Engineer: A tryptophan on one strand of the target, a DUF302 domain-containing protein from an unclassified Limnobacter, offers a broad aromatic face to our nanobody. Residues are numbered sequentially along each chain, without an antibody scheme.

The target is: MNASYIDEMVSKSLAGERSVYVGHVPDPECYVQSIRQSFLNKRIEPALRTVIIEPHIVRLVDLPTGTHMVYFVTEDDPLSVFYDPSSESFGAAWGPDEITGQYVDLGFRSDDVLAMAAA

The starting nanobody is: EVQLVESGGGLVQAGESLRLSCAASGSISSIYLMGWYRQPPGKQREGVAAINSDGHTIYAESVKGRFAISKANAKNTVYLQMNSLRPEDTAVYYCKVYTRRGLYWGQGTQVTVSS

Structure prediction before any mutation:
């Protein structure tokens, strides 16, 4: 898995059908375009990072957790979008924690990168 | 510190609807994201839906089109409208809040969907 491949997956997802769930907004097309622009402003070269799977914890430290590595495709505080090669889809991470520097996998996946960027 | 109070769970028939509520209090100005997670019987907790301070939403694929997350900023309350419920939606539903300094969970509310 290399950065060029992940960039291609991002570009294909951006060009594909939207599955962004807009809810109850006055102008759904404008809402989706604002998410697209925000994503593009935050887009980075894919960066491999560790994320924590911890649906039960109150704090990021001191609990037994699963971890896995994913490729961040945006960089933002406190929410970033990543590509997960194990599911071949996009997810979202909370972080970095101000104290530990850790990222938490929110546990959502989609083929539509903008559905994750809506976070 | 953030305190969370969840409500709205119960027993319903498949195809019916429920609305969950989660009211946040305490240091609420630091909240970036509020969301719902669920733990089905004998399974790991999984993400359902989340909403950020700008009103942007994220959903699990299994609930898209059936569930809707929303918030009332004046009440610091997040809602989960659950329509077209299925037996596989049976779980304890937890509210979760993401702040700059930590993650907080509610106590959980049981949702049971009978066939």
């Amino acid at each position: 898995m290399n950065a060029s491949y992940i960039d291609e997956m991002v570009s294909k997802s951006l060009a594909g059908e939207r599955s962004v769930y807009v809810g109850h907004v006055p102008d759904p097309e404008c809402y989706v375009q604002s998410i697209r622009q925000s994503f593009l402003n935050k887009r980075i070269e894919p960066a491999l990072r560790t994320v924590i799977i911890e649906p039960h914890i109150v704090r990021l430290v001191d609990l037994p957790t699963g971890t896995h590595m994913v490729y961040f495709v945006t960089e933002d505080d406190p929410l970033s979008v990543f590509y997960d090669p194990s599911s071949e889809s996009f997810g979202a991470a909370w972080g970095p924690d101000e104290i530990t520097g850790q990222y938490v996998d929110l546990g959502f996946r989609s083929d539509d990168v903008l559905a994750m960027a809506a976070a | 510190e953030v305190q969370l109070v969840e409500s709205g769970g119960g027993l319903v028939q498949a195809g019916e609807s429920l609305r969950l509520s989660c009211a946040a209090s305490g240091s609420i100005s630091s909240i970036y994201l509020m969301g719902w997670y669920r733990q089905p019987p004998g399974k790991q907790r999984e993400g359902v839906a989340a909403i950020n301070s700008d009103g942007h939403t994220i959903y699990a694929e299994s609930v898209k089109g059936r569930f809707a997350i929303s918030k009332a900023n004046a009440k610091n309350t997040v809602y989960l409208q659950m329509n077209s419920l299925r037996p596989e939606d049976t779980a304890v539903y937890y509210c979760k809040v993401y702040t700059r300094r930590g993650l907080y969970w509610g106590q959980g509310t049981q949702v049971t969907v009978s066939s």

Analyst: That is the target's W94, in a site that also includes hydrophobic L106, F108 and M116 and acidic E54, D77 and E98. Every structure and binding outcome here is a computer prediction, not a measurement.

Engineer: The first variant makes Y32E and R101M. What do the original residues touch?

Analyst: Y32, in CDR1, rests on the target's P78, and R101, in CDR3, forms a salt bridge with its E98. The pair is predicted to be neutral, so the starting design remains the running best. E32 lies against the target's W94, while M101 finds no lasting partner. That salt bridge appears dispensable.

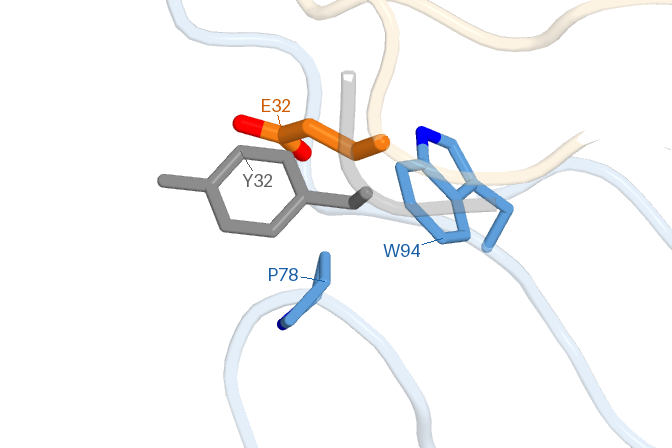
Y32E near the target's P78 and W94, with the old side chain gray, the new one orange and target residues blue. Each close-up shows one of several predicted models, with close polar atoms joined by dashes; a bond that most other predictions lack is treated as absent in the text.

Engineer: What about Y32K, again replacing the ring on the target's P78, with Y104L at a CDR3 position that has no steady contact?

Analyst: Computed binding holds level, and neither change is kept. K32 still leans on P78 and L104 stays clear of the target. A lysine's hydrocarbon stem can probably stand in for the ring.

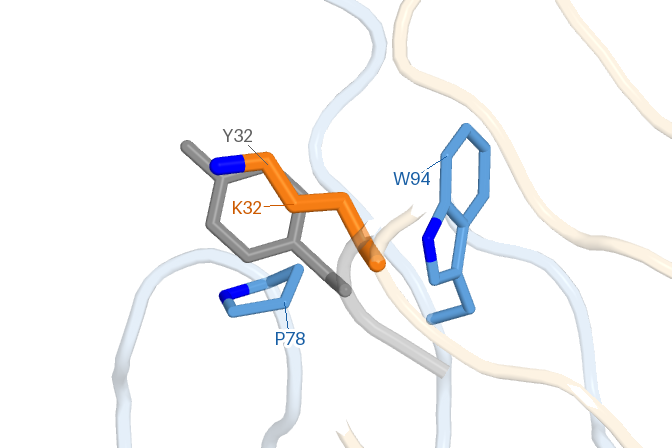
Y32K beside the target's P78 and W94.

Engineer: Next come I58L, T99L and L103Q. I58, in CDR2, sits against the target's F108, M116 and A119. In CDR3, T99 grazes the target's W94, and L103 covers W94 and V104.

Analyst: The modelled interaction gets stronger, making this the running best. L58 keeps the same partners, L99 makes a backbone hydrogen bond with W94, and Q103 lies lightly by the target's E54, W94 and V104. A polar side chain may suit that acidic neighbor, but no single change can take the credit.

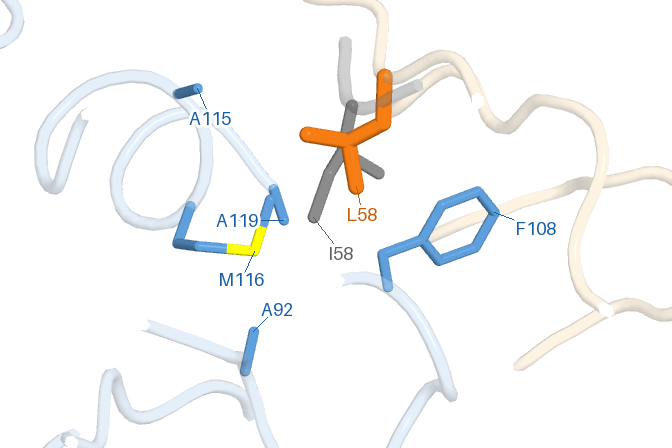
I58L among the target's F108, M116 and A119.

Engineer: On that design, how do H56G and L99S fare? The binder's H56, in CDR2, both contacts and hydrogen-bonds to the target's Y31 and A118, and L99 has its backbone bond to W94.

Analyst: Computed binding goes up, and both are carried forward. G56 and S99 only brush the target, but the binder's R45 and W105 gain contacts with the target's I57, and its N52 switches a hydrogen bond from the target's A118 backbone to A119. Smaller side chains may let the nanobody settle differently.

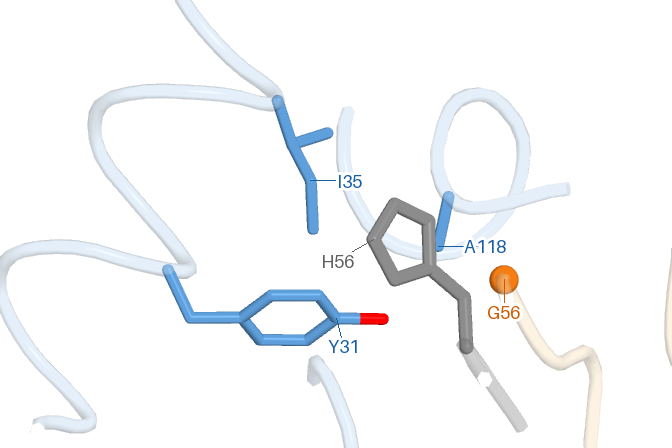
H56G near the target's Y31, I35 and A118.

Engineer: Suppose we make Y32R and Y98K. Y32 meets the target's P78, and Y98, in CDR3, lies across its W94 and L106.

Analyst: That is predicted to be strongly deleterious, with no reliable binding arrangement. Since position 32 tolerates lysine in an earlier variant, I suspect Y98K, which puts a charge where a ring covers hydrophobic surface.

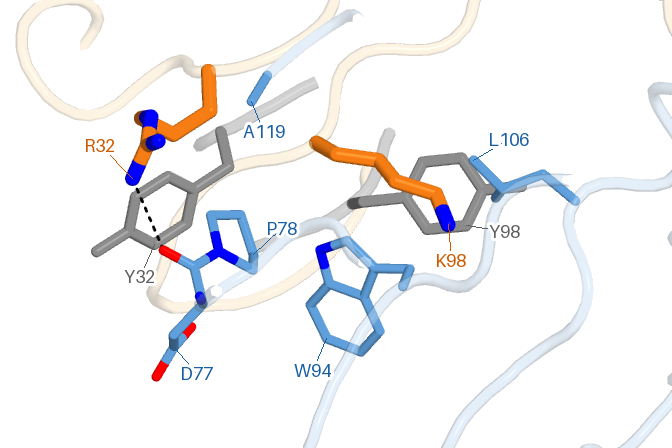
Y98K and Y32R with the target's P78, W94 and L106.

Engineer: And L33I with Q103Y? L33, in CDR1, contacts the target's L106. In the running best, Q103 hydrogen-bonds to the target's E54 and rests on W94 and V104.

Analyst: The modelled interaction gets much weaker. I33 only skims the target's L79, W94 and L106, while Y103 touches E54 and V104 without the hydrogen bond. The binder's R45 also lets go of the target's I57. Either branching closer to the backbone at 33 or the lost polar contact could be responsible.

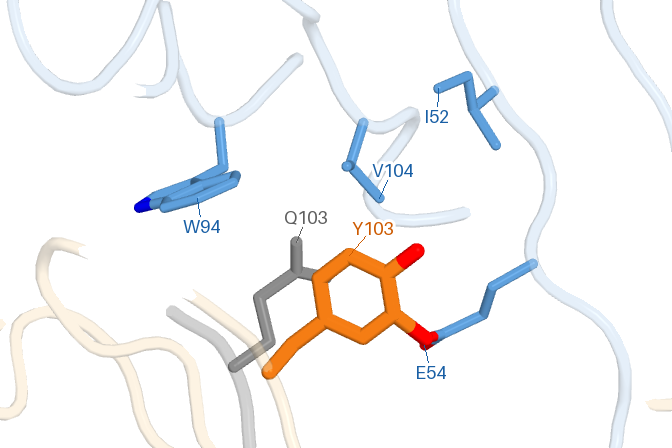
Q103Y among the target's E54, W94 and V104.

Engineer: L33Y and L58F put rings in place of the leucines against the target's L106 and its F108, M116 and A119 patch. What happens?

Analyst: Computed binding drops steeply, and the complex has no dependable geometry. The rings may be too bulky for these spaces, though their effects cannot be separated.

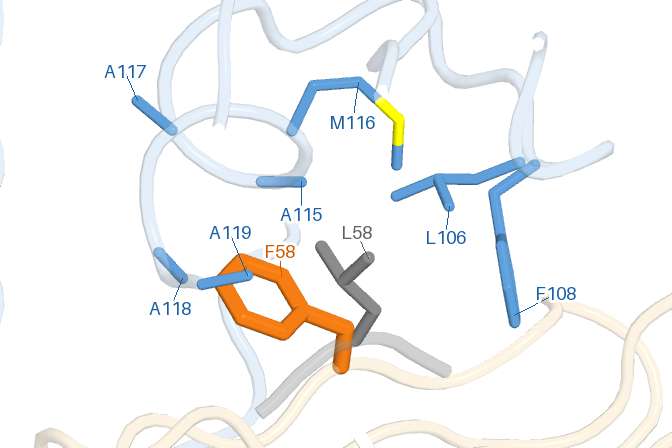
L58F near the target's F108, M116 and A119, with the variant laid onto the earlier design's pose.

Engineer: Consider L58I, R101K and Q103L. L58 occupies that same patch, R101 now has no stable partner, and Q103 bonds to the target's E54.

Analyst: Together they are predicted to be highly deleterious. I58 retains the patch and K101 remains free. L103 covers the target's W94 and V104 but cannot hydrogen-bond to E54, and the binder's R45 again leaves the target's I57. Those losses are plausible causes.

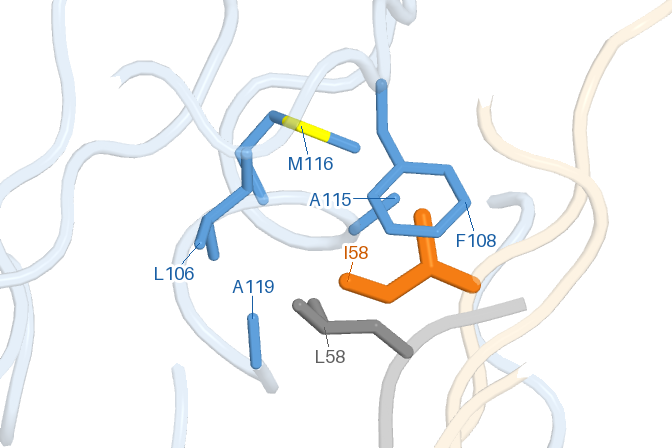
L58I among the target's F108, M116 and A119.

Engineer: How about G56V and K96H? G56 just grazes the target's Y31, A118 and A119, while K96, at the base of CDR3, forms a salt bridge with its E54.

Analyst: The modelled interaction becomes far weaker, with no trustworthy placement of the nanobody. Histidine is shorter and mostly uncharged, so it would probably forfeit the bridge. Valine could also strain a loop that uses glycine's flexibility.

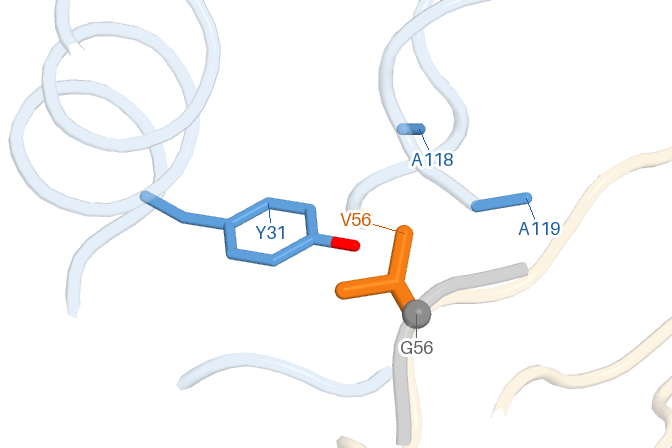
G56V near the target's Y31, A118 and A119, with the variant laid onto the earlier design's pose.

Engineer: Another variant combines Y32W, L58F and Y59G. Y32 touches the target's P78, L58 its F108 patch, and Y59, in CDR2, its Y21.

Analyst: Computed binding goes down sharply, and the nanobody shifts. W32 spreads over the target's P78, L79 and W94, but F58 loses A119 and G59 loses Y21. Wider coverage in CDR1 apparently cannot offset a disturbed CDR2.

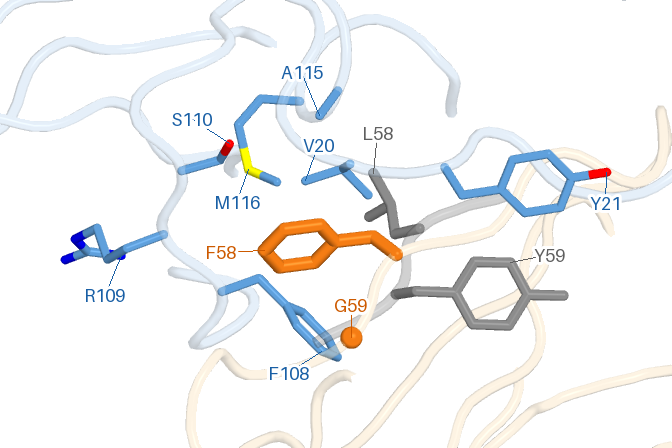
L58F and Y59G with the target's Y21, F108 and M116.

Engineer: What of Y32E, L58R and K96Y, whose original residues meet the target's P78, F108 patch and E54, respectively?

Analyst: The combination is predicted to be severely deleterious, and no credible complex emerges. Y32E is tolerated in the first variant, so the likelier causes are arginine's charge in a hydrophobic patch and the removal of the charge facing E54.

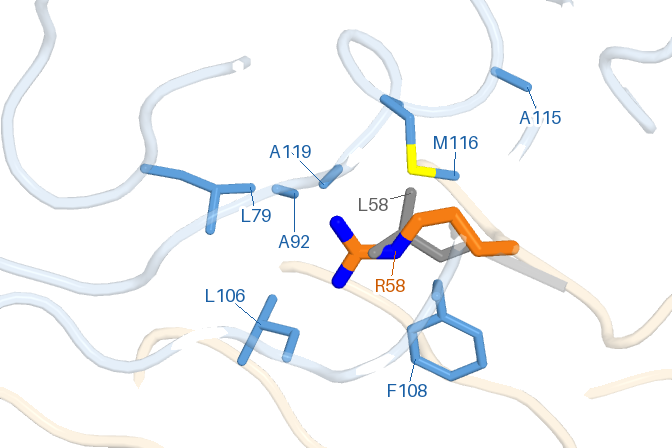
L58R among the target's F108, M116 and A119.

Engineer: Take Y98F and Q103L. Y98 lies on the target's W94 and L106, and Q103 bonds to its E54 while touching W94 and V104.

Analyst: The modelled interaction gets weaker. Both replacements keep the hydrophobic contacts, but the nanobody moves, losing the E54 hydrogen bond and its hold on the target's I57 through R45. Q103L recurs from an earlier losing variant, though the missing tyrosine hydroxyl could matter too.

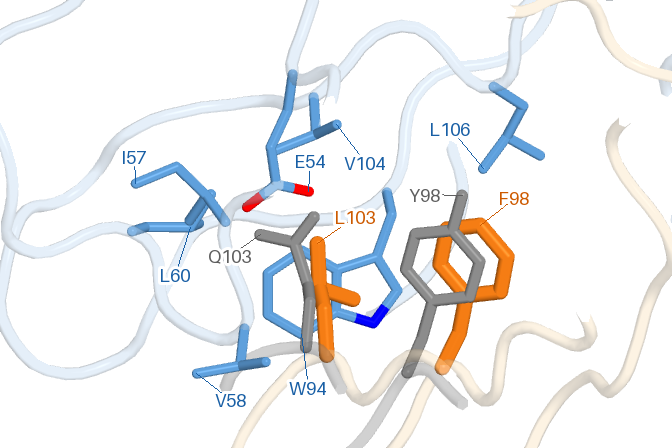
Q103L and Y98F with the target's E54, W94, V104 and L106.

Engineer: Neither I28, in CDR1, nor R101 has a steady target contact. What do I28T and R101K do?

Analyst: They are predicted to be beneficial, and the running best now includes both. Neither new residue engages the target. The binder's Y32 gains the target's L79, while Q103 loosens from the target's V104. The contacts do not really explain the gain.

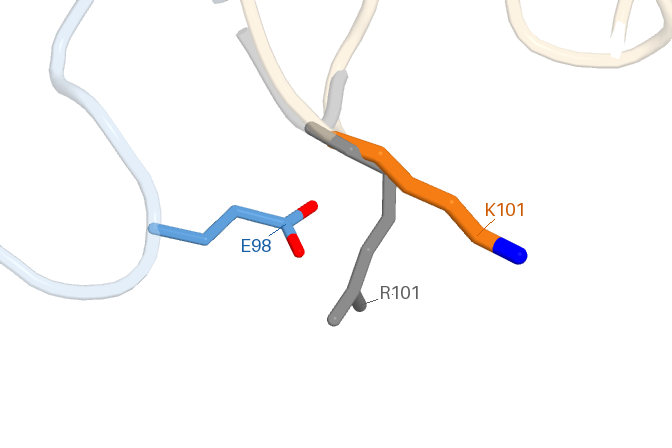
R101K near the target's E98.

Engineer: From there, what about L58I and Q103L? L58 sits on the target's F108 patch, and Q103 now only brushes its E54, W94 and V104.

Analyst: Computed binding falls a long way. I58 keeps its partners and L103 settles on W94 and V104, but the binder's K64 loses its hydrogen bond to the target's S19 backbone. These modest differences leave the size of the drop unexplained.

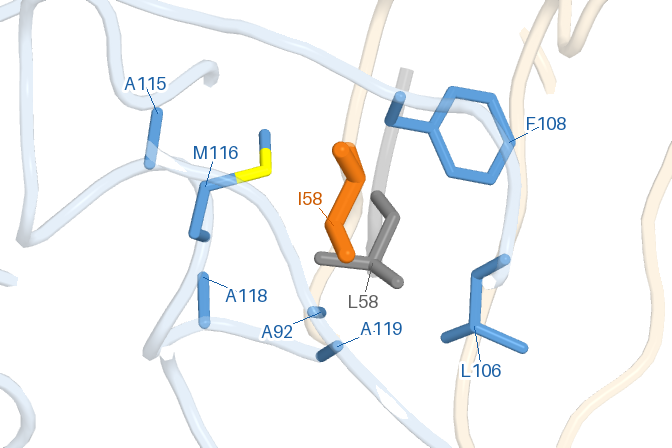
L58I against the target's F108, M116 and A119.

Engineer: Now add S30D, at a CDR1 position with no stable contact, to L58I and Q103L, which replace those same residues by the target's F108 and W94.

Analyst: Again the modelled interaction is much weaker than in the running best. D30 stays free, I58 keeps the patch, and the K64 bond is again lost. L103 even adds the target's L60 and a backbone hydrogen bond with its V58, so extra contact need not mean better predicted binding.

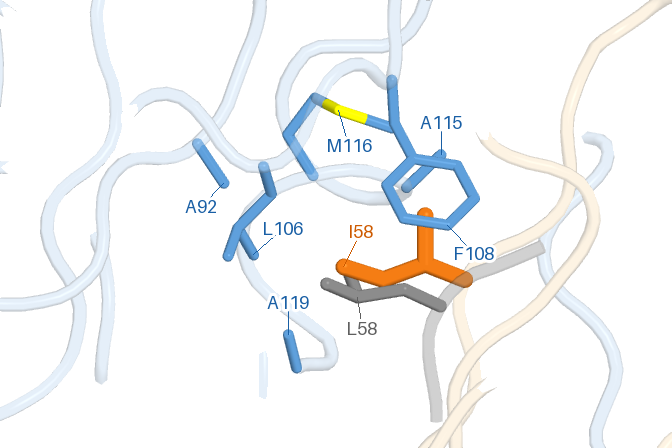
L58I with the target's F108, M116 and A119.

Engineer: How do Y32F, L33Q and R100H fare? Y32 now spans the target's P78, L79 and W94, L33 meets its L106, and R100, in CDR3, forms salt bridges with its D77 and E98.

Analyst: Computed binding goes down drastically, without a convincing docked structure. Y32F is chemically mild. More likely, histidine cannot replace arginine's reach and charge, or polar glutamine suits L106 poorly.

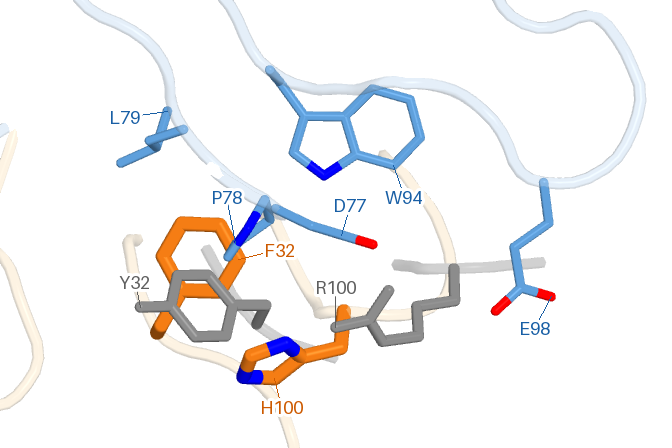
Y32F and R100H with the target's D77, P78, W94 and E98.

Engineer: And L33Y, G56S and K96R? L33 contacts the target's L106, G56 skims its Y31, A118 and A119, and K96 pairs with its E54.

Analyst: This set is predicted to be strongly deleterious. R96 preserves the salt bridge, Y33 reaches the target's L106 and F108, and S56 grazes F108. But the nanobody shifts, and its N52 and L58 stop resting on the target's A119. Added bulk may be displacing CDR2.

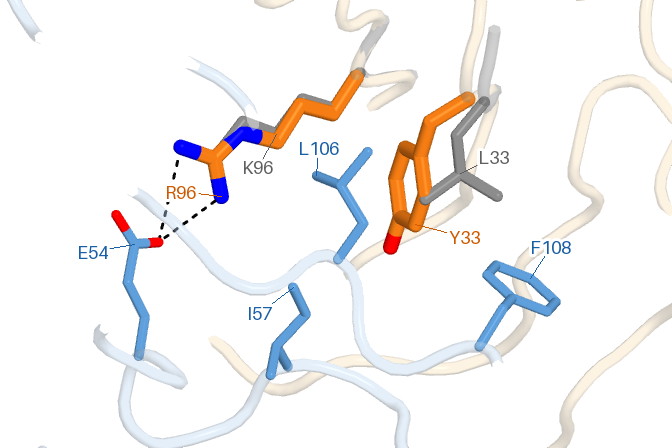
L33Y and K96R with the target's E54, L106 and F108, with the old binder laid onto the new pose.

Engineer: What about S53N, at a CDR2 position without a steady partner, alongside L58I on the target's F108, M116 and A119?

Analyst: Computed binding is essentially unchanged, so the running best stands. N53 stays free, I58 keeps the patch, and the binder's E61 gains a hydrogen bond to the target's S19. Unless S53N compensates, isoleucine is acceptable at 58, which points to Q103L as the liability when the two appear together.

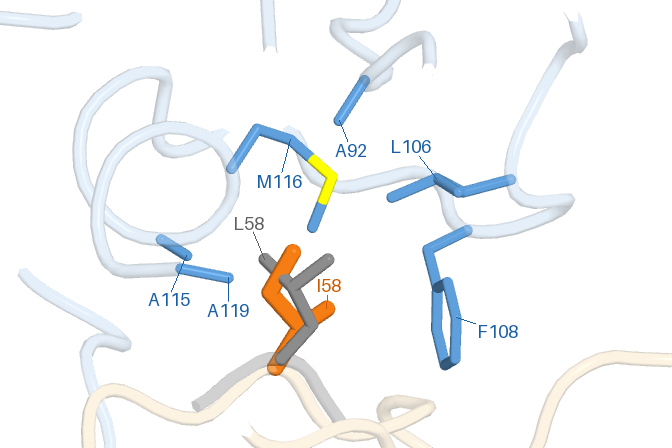
L58I beside the target's F108, M116 and A119.

Engineer: Which design is best overall?

Analyst: The one carrying I28T, H56G, I58L, T99S, R101K and L103Q. Its predicted binding is far stronger than the starting design's, with a confidently modelled interface.

Its sequence is: EVQLVESGGGLVQAGESLRLSCAASGSTSSIYLMGWYRQPPGKQREGVAAINSDGGTLYAESVKGRFAISKANAKNTVYLQMNSLRPEDTAVYYCKVYSRKGQYWGQGTQVTVSS

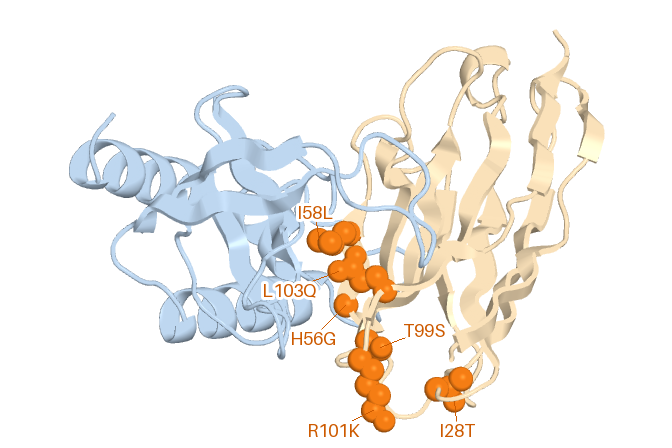
The final complex, with the target pale blue, the binder pale orange and side chains that differ from the start as orange spheres.

Engineer: So what does this target want from a binder?

Analyst: The predictions favor closely fitted hydrophobic contacts flanked by positive charges. On the binder, that means tyrosine at 98 over the target's W94 and L106, leucine at 33 against L106, leucine or isoleucine at 58 on F108, M116 and A119, and tyrosine at 59 against Y21. The binder's K96 and R100 answer the target's E54 and its D77 and E98, while Y37, N52 and K64 hydrogen-bond to the target's backbone. Glycine at 56 and glutamine at 103 are favored despite their light contact, and positions 32 and 101 look more forgiving.

Because the changes come in groups, individual assignments remain inferences. Still, the predictions argue against rings at binder positions 33 and 58, charges at 58 and 98, removing the charge at 96 or 100, and hydrophobic replacements for glutamine at 103.